Mutations in a minibinder against a nuclear transport factor 2 family protein

The target was a nuclear transport factor 2 family protein from Alteromonadales.

Target sequence: MKTTRTIMASAFLSLLSVGVMAKADCTADCQLSKVNQYFDALDTVSYKGSTVADIDALIGLMHDEVKYEHVEYLANFDKPAWRRAFLRNHESGRYDSATNREIRVLRTIPGKNHVAVEYAYGFNQADGSWQRQEPRLAVFGFKEGKISLIRELW

Starting binder sequence: SEAERDRAIDRVIEALREGLRARGRDADAEALSDVSVGDFLLDHPQYLRAALEEDPEEIRVPQPDGIIKAPLTPEVKEALRAFLAVLDEEAR

Computed backbone of the complex, before any changes:
């Protein structure tokens, strides 16, 4: 009685998928990640000792056709105008030295290529709490995996 | 120049604080952040121009911890006009 069983060698098939990145659509999880990256980059730009490279990292999250809108303050920036505004504020020399300030996303409501975002500035306290300030509303839009709209509604 | 711009910003901040203190709002005057006011003025000249034209009783000055509704006094308006004039000179 012959029983032949082919045992596949336990070859390491951790094939070099290294460097091969599938171009997946930027879905809701990707979009929420971009929103969080934006606010982290904005925090970084606002701290004392920030650099032009930090500004370019923030701007690099944005699509070339991005629009920044602030409804109350009548602001409308394209990408170059937005970069110039950050550069001007950086050159003012009026940096906040308060390193305990942190922006946090409070809520998100995903939509088709858009995310409604409730966020707030806050201050990290010695007891480990984060003292939230007044919440703010913004809408983020996305195109080709990059932020294409930020509309501030506060 | 940057120095002229910074002096004009400082005059707006001082005028905002004086208007708040004159109305017994010392806590709001103390809460104004020089950095936040400076950024606000540089980012939103269109809002400032609209405020000077429409002459509301107050303007909405954003801070990290909320909005301060600051009186649009004659002194604040004059400081805002001076600041905007510096911006106009720099844009030429």
């Amino acid at each position: 009685m012959k029983t032949t069983r082919t045992i596949m060698a336990s070859a390491f098939l951790s094939l070099l998928s290294v460097g091969v990145m599938a171009k997946a659509d930027c879905t809701a999880d990707c979009q929420l990640s971009k929103v969080n990256q934006y606010f982290d980059a904005l925090d970084t730009v606002s701290y004392k000792g920030s650099t032009v490279a930090d500004i370019d990292a923030l701007i690099g999250l944005m699509h070339d056709e991005v629009k920044y809108e602030h409804v109350e303050y009548l602001a409308n920036f394209d990408k170059p105008a937005w970069r110039r505004a950050f550069l001007r504020n950086h050159e003012s020399g009026r940096y906040d030295s308060a390193t305990n300030r942190e922006i946090r996303v409070l809520r998100t409501i995903p939509g088709k290529n858009h995310v409604a975002v409730e966020y707030a500035y806050g201050f990290n306290q010695a007891d480990g709490s984060w003292q939230r300030q007044e919440p703010r509303l913004a809408v983020f839009g996305f195109k080709e995996g990059k932020i294409s709209l930020i509309r501030e509604l506060w | 120049s940057e120095a002229e711009r910074d002096r004009a910003i400082d005059r707006v901040i001082e005028a905002l604080r004086e208007g708040l203190r004159a109305r017994g709002r010392d806590a709001d005057a103390e809460a104004l952040s020089d950095v936040s006011v400076g950024d606000f003025l540089l980012d939103h000249p269109q809002y400032l121009r609209a405020a000077l034209e429409e002459d509301p009783e107050e303007i909405r000055v954003p801070q990290p911890d909320g909005i301060i509704k600051a009186p649009l006094t004659p002194e604040v308006k004059e400081a805002l006009r001076a600041f905007l004039a510096v911006l106009d000179e720099e844009a030429r």

All structures and effects reported here were predicted by computer modelling and remain unverified by experiment.

Step 1. The binder received Asp6Glu, Gln46Met and Ile67Pro. Ile67, in strand 2, had rested against target Trp154, while the helical Asp6 and Gln46 only grazed target Arg94 and Leu74, respectively. The variant was predicted to bind far worse, so the starting design remained the parent sequence. No reliable complex emerged. Proline lacks a backbone NH and may have disrupted the strand, although its effect was not isolated.

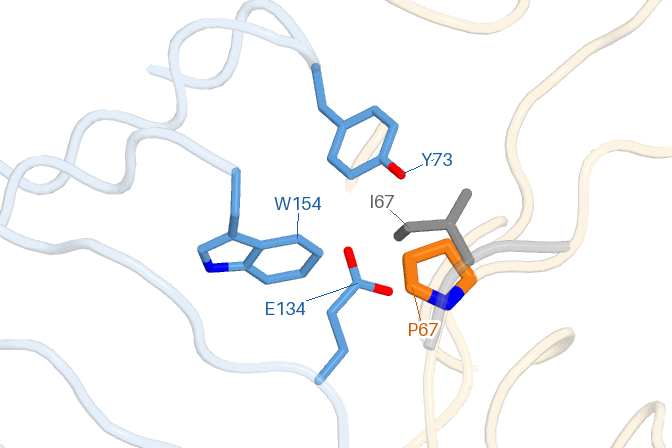
Ile67Pro is overlaid on the parent pose near target Tyr73 and Trp154, with the old side chain gray, the new one orange and target residues blue. Here and below, any dashes link polar atoms that lie close in one sampled model; some don't hold up in repeat predictions, and the text doesn't count them.

Step 2. Val35His replaced a helix 3 residue that leaned on target Arg94. Predicted binding was essentially unchanged, and valine stayed. Histidine touched target Arg94 and Tyr95 and hydrogen-bonded to Asp96 and the Arg94 backbone, while binder Pro64 left target Phe123. The new bonds may have only repaid the cost of displacing water.

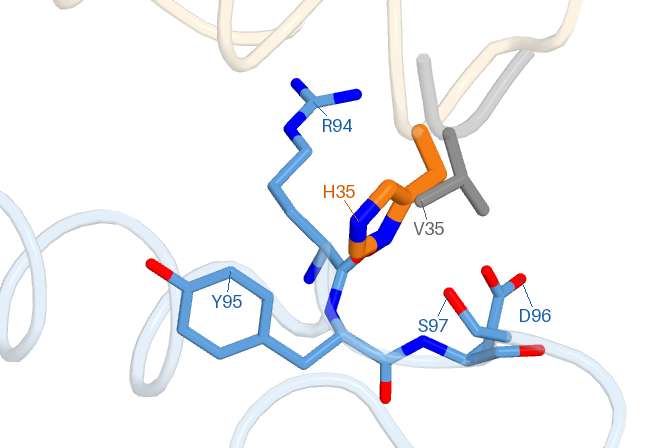
Val35His is shown with target Arg94, Tyr95 and Asp96.

Step 3. Glu2Arg changed a helix 1 residue near the like-charged target Glu91, and Pro64Asp changed a loop residue lying against target Tyr121 and Phe123. The pair was predicted to boost binding and entered the parent sequence. Arg2 met Glu91, Asp64 formed a salt bridge with target Arg101 while still touching Tyr121, and binder Arg5 gained a hydrogen bond to target Ser92. Better charge matching probably helped, at either site or both.

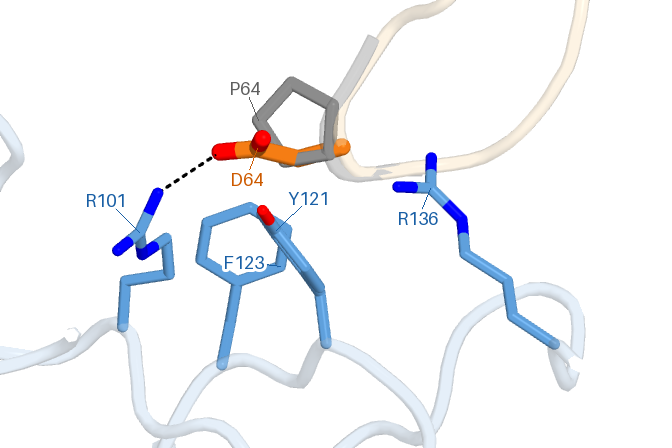
Pro64Asp is shown with target Arg101, Tyr121 and Phe123.

Step 4. Arg2Leu removed the arginine beside target Glu91. The variant was predicted to bind about equally well and was not adopted. Leucine found no lasting partner, suggesting that the contact with Glu91 was dispensable.

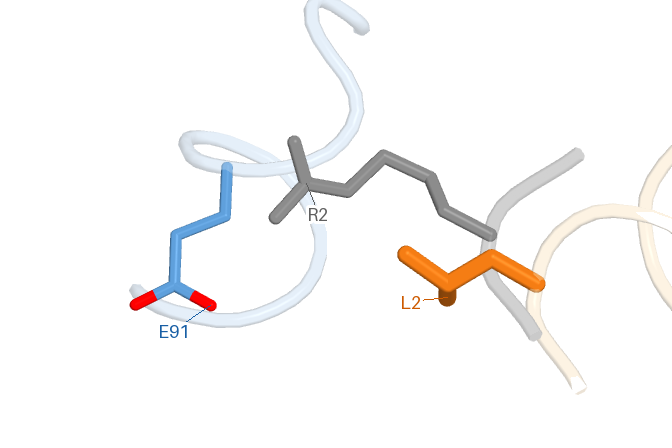
Arg2Leu is shown with target Glu91.

Step 5. Arg5His in helix 1 accompanied Gly38Ala and Asp43Glu in helix 3. Arg5 had hydrogen-bonded to target Ser92, Gly38 had brushed target Arg94, and Asp43 had made a salt bridge to target Arg88 and a hydrogen bond to Asn89. Together the mutations were predicted to diminish binding greatly, and they were dropped. His5 lost Ser92, Ala38 made no stable contact, and Glu43 kept Asn89 but lost the salt bridge. Binder Leu42 also lost its backbone hydrogen bond to Arg88. This polar network apparently depended on side-chain length and geometry as well as charge.

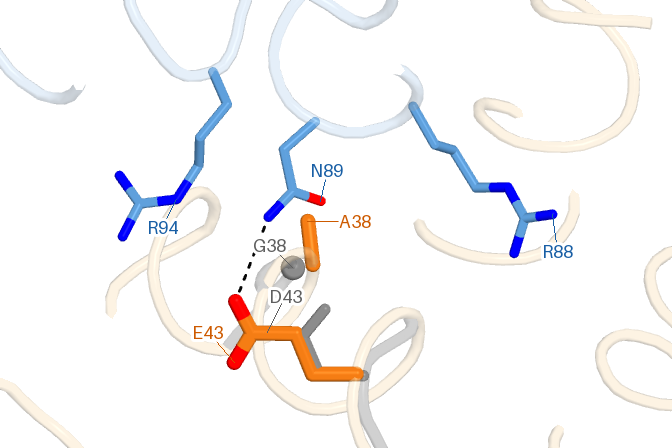
Asp43Glu and Gly38Ala are shown with target Arg88, Asn89 and Arg94.

Step 6. Val35Gln, Asp64Met and Gly66Ala came together. Val35 had touched target Arg94, Asp64 had engaged target Arg101 and Tyr121, and Gly66, in strand 2, had skimmed target Glu134 and Arg136. The variant was predicted to bind much worse and was discarded. It could not be placed on the target with confidence. Methionine cannot form the salt bridge to Arg101, which was one possible cause.

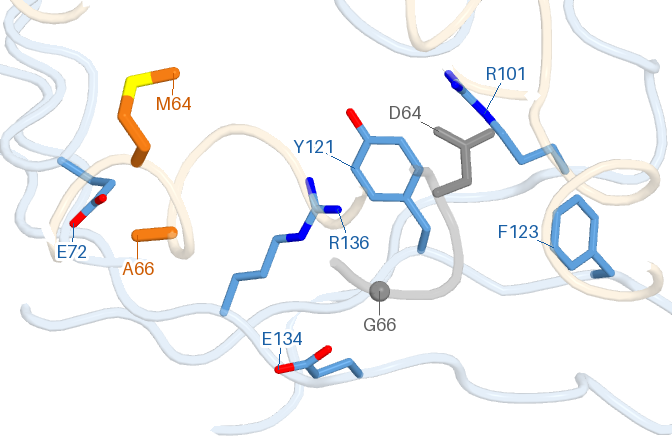
Asp64Met and Gly66Ala are overlaid on the parent pose near target Arg101, Tyr121, Glu134 and Arg136.

Step 7. Leu42Ile and Asp43Glu altered the helix 3 pair that held target Arg88, while Gly66Phe enlarged the residue near target Glu134 and Arg136. This combination was predicted to diminish binding sharply, leaving the parent sequence unchanged. Its binding mode was uncertain. A β-branched residue in the helix, a longer acid or a bulky ring could each have spoiled the fit.

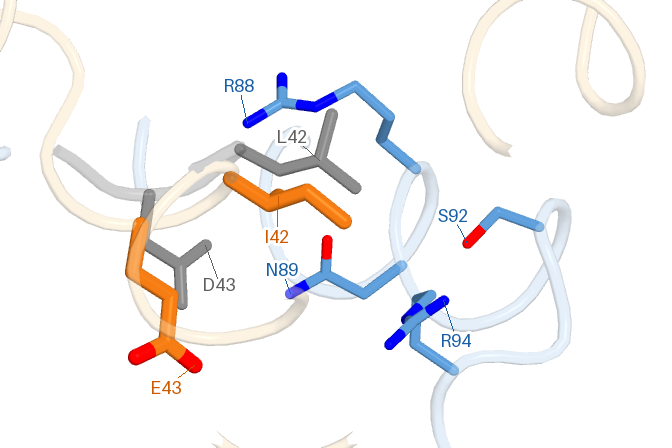
Leu42Ile and Asp43Glu are shown with target Arg88, Asn89 and Arg94.

Step 8. His44Met, Tyr47Val and Arg60Ile changed residues in a loop, helix 4 and strand 1, all of which touched target Tyr73. Arg60 also formed a salt bridge with target Glu72. Predicted to bind far worse, the variant was set aside. No convincing complex was found, plausibly because the rings around Tyr73 and the charge opposite Glu72 disappeared together.

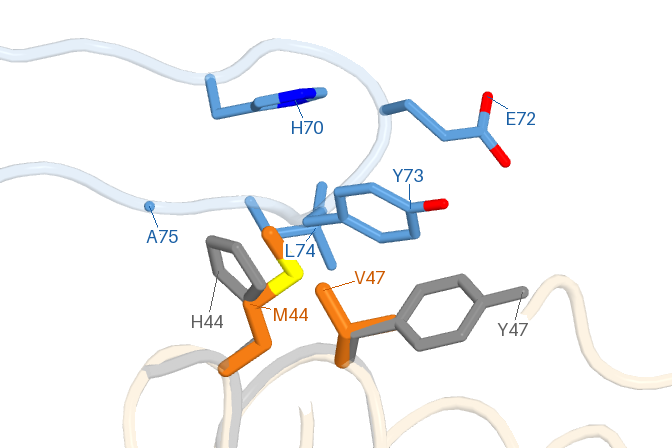
His44Met and Tyr47Val are overlaid on the parent pose near target Glu72, Tyr73 and Leu74.

Step 9. His44Ile changed just the loop residue against target Tyr73. It was predicted to diminish binding, and histidine was retained. Isoleucine still touched Tyr73, so no lost contact explained the result. A flat, polar ring may have suited the tyrosine better than a branched hydrocarbon.

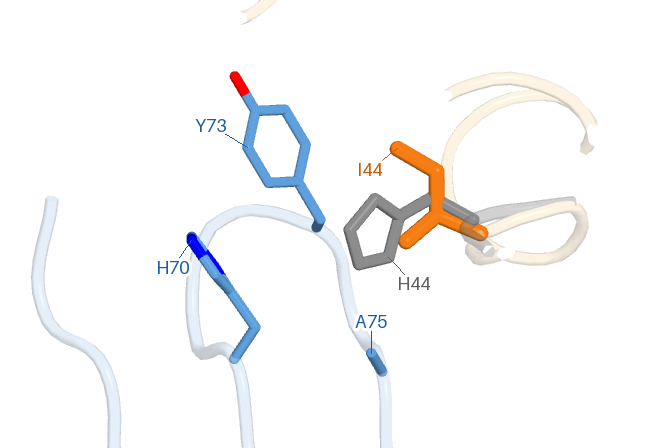
His44Ile is shown with target His70, Tyr73 and Ala75.

Step 10. Arg2Ala and Asp6Glu altered helix 1, where Arg2 touched target Glu91 and Asp6 by now formed a salt bridge with target Arg94. Predicted binding held about level, and neither mutation was kept. Ala2 had no steady partner, while Glu6 preserved the bridge, so either acid seemed able to reach Arg94.

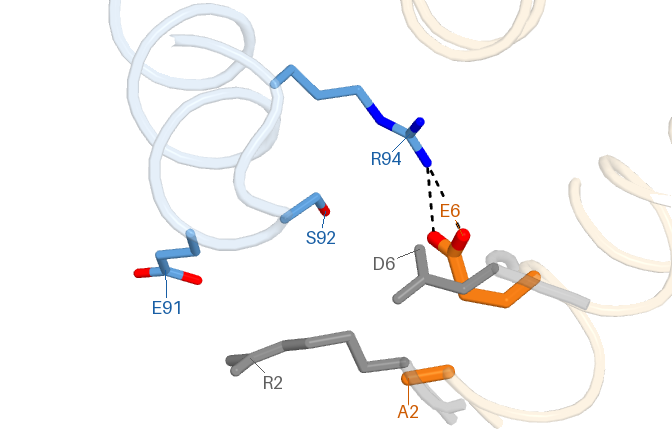
Arg2Ala and Asp6Glu are shown with target Glu91, Ser92 and Arg94.

Step 11. Asp65Gly removed a loop side chain that lay against target Gln133. The variant was predicted to bind better and became the parent sequence. The Gly65 backbone hydrogen-bonded to the backbone of target Glu134. Glycine's conformational freedom probably allowed this approach, and removing a negative charge near the glutamate may also have helped.

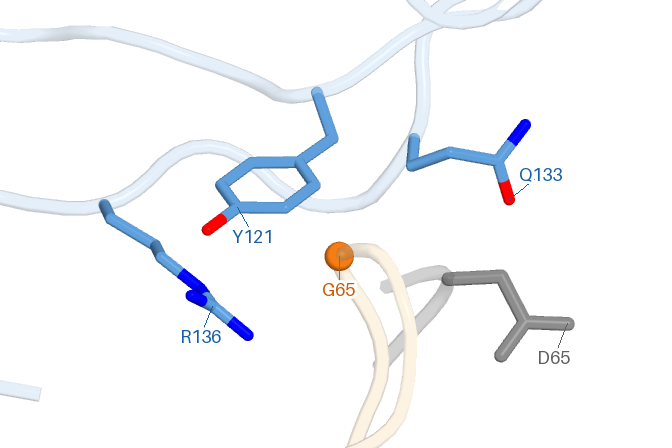
Asp65Gly is shown with target Tyr121, Gln133 and Arg136.

Step 12. Val35Leu, Gly38Ala and Phe40Lys all fell in helix 3, where Val35 and Gly38 bordered target Arg94 and Phe40 pressed against target Tyr73. The set was predicted to diminish binding and was not carried forward. Leu35 and Ala38 both contacted Arg94, but Lys40 had no stable partner, and binder Arg60 and Gln63 lost backbone hydrogen bonds to target Tyr73 and Arg136, respectively. Losses around Tyr73 may have outweighed the added packing.

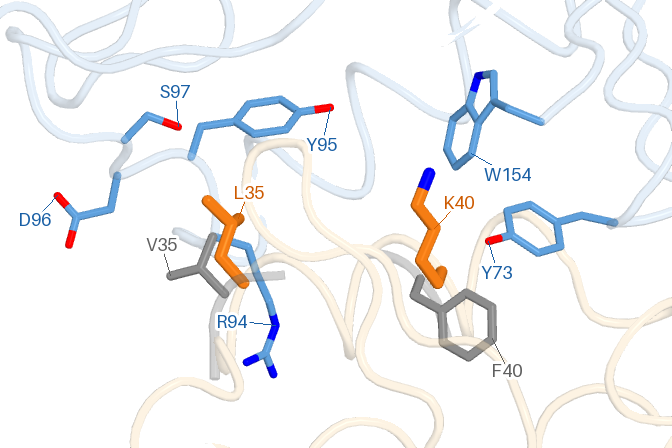
Val35Leu and Phe40Lys are shown with target Tyr73, Arg94 and Tyr95.

Step 13. Ala50Ile enlarged a helix 4 residue that scarcely reached target Leu74. The variant was predicted to bind far worse, so alanine stayed. Isoleucine made the same marginal contact, which left the result unexplained. Its bulk may have disturbed the binder's own packing.

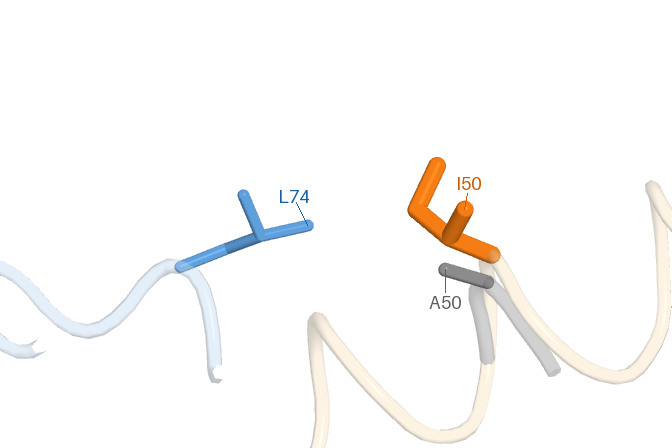
Ala50Ile is shown with target Leu74.

Step 14. Asp43Glu and Arg60Glu changed the salt-bridge partners of target Arg88 and Glu72, respectively. They were predicted to diminish binding severely and were discarded. The model gave no dependable complex. Repulsion between Glu60 and Glu72 was a plausible cause, but Asp43Glu had also been present in earlier large losses.

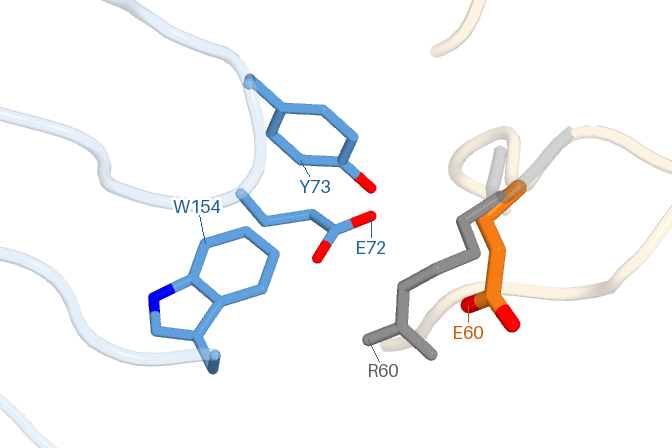
Arg60Glu is overlaid on the parent pose near target Glu72, Tyr73 and Trp154.

Step 15. Asp6Glu and Val35Thr changed residues contacting target Arg94, and Gly66Arg changed the one skirting target Glu134 and Arg136. The combination was predicted to boost binding and was adopted. Glu6 kept the salt bridge, Thr35 touched target Asp96 as well as Arg94, and Arg66 made only glancing contacts. Binder Asp34 and Asp39 also engaged Arg94, although Gln63 lost its bond to Arg136 and Asp64 lost some packing. A closer fit around Arg94 may have been responsible, but no single mutation could be credited.

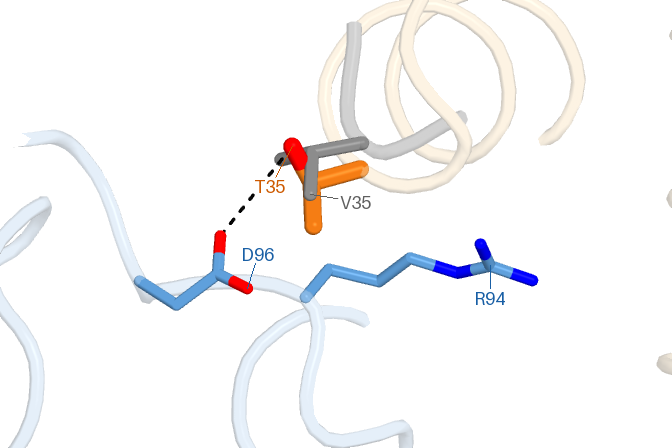
Val35Thr is shown with target Arg94 and Asp96.

The best design carried Glu2Arg, Asp6Glu, Val35Thr, Pro64Asp, Asp65Gly and Gly66Arg. It had a confidently modelled interface and was predicted to bind far better than the starting design.

Final binder sequence: SRAERERAIDRVIEALREGLRARGRDADAEALSDTSVGDFLLDHPQYLRAALEEDPEEIRVPQDGRIIKAPLTPEVKEALRAFLAVLDEEAR

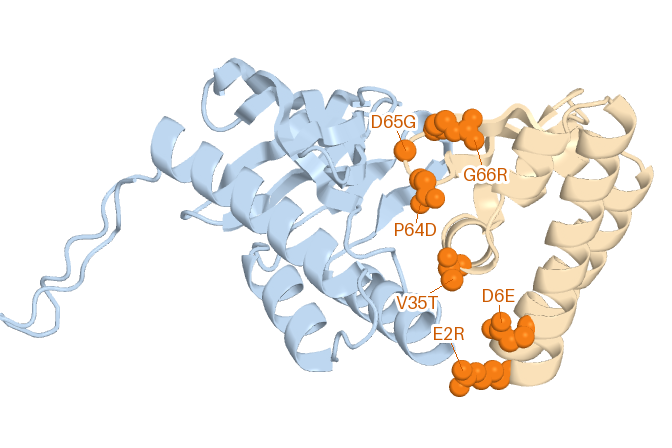
The final complex is shown with the target pale blue, the binder pale orange and the side chains that differ from the start as orange spheres.

The predictions favored a binder that surrounded target Tyr73 with the rings of Phe40, His44, Tyr47 and Pro62, and covered target Trp154 with the nonpolar Pro62 and Ile67. Around this core they favored complementary charges: Arg60 for target Glu72, Asp43 for target Arg88, Asp64 for target Arg101, and either acid at position 6 for target Arg94. Glycine at binder position 65 suited a backbone contact with target Glu134.

Binder positions 2 and 35 tolerated some variety, whereas isoleucine at 44 or 50 was disfavored on its own. The predictions also argued against glutamate at 43, lysine at 40, proline at 67 and loss of the charges at 60 or 64, though these were tested only alongside other mutations.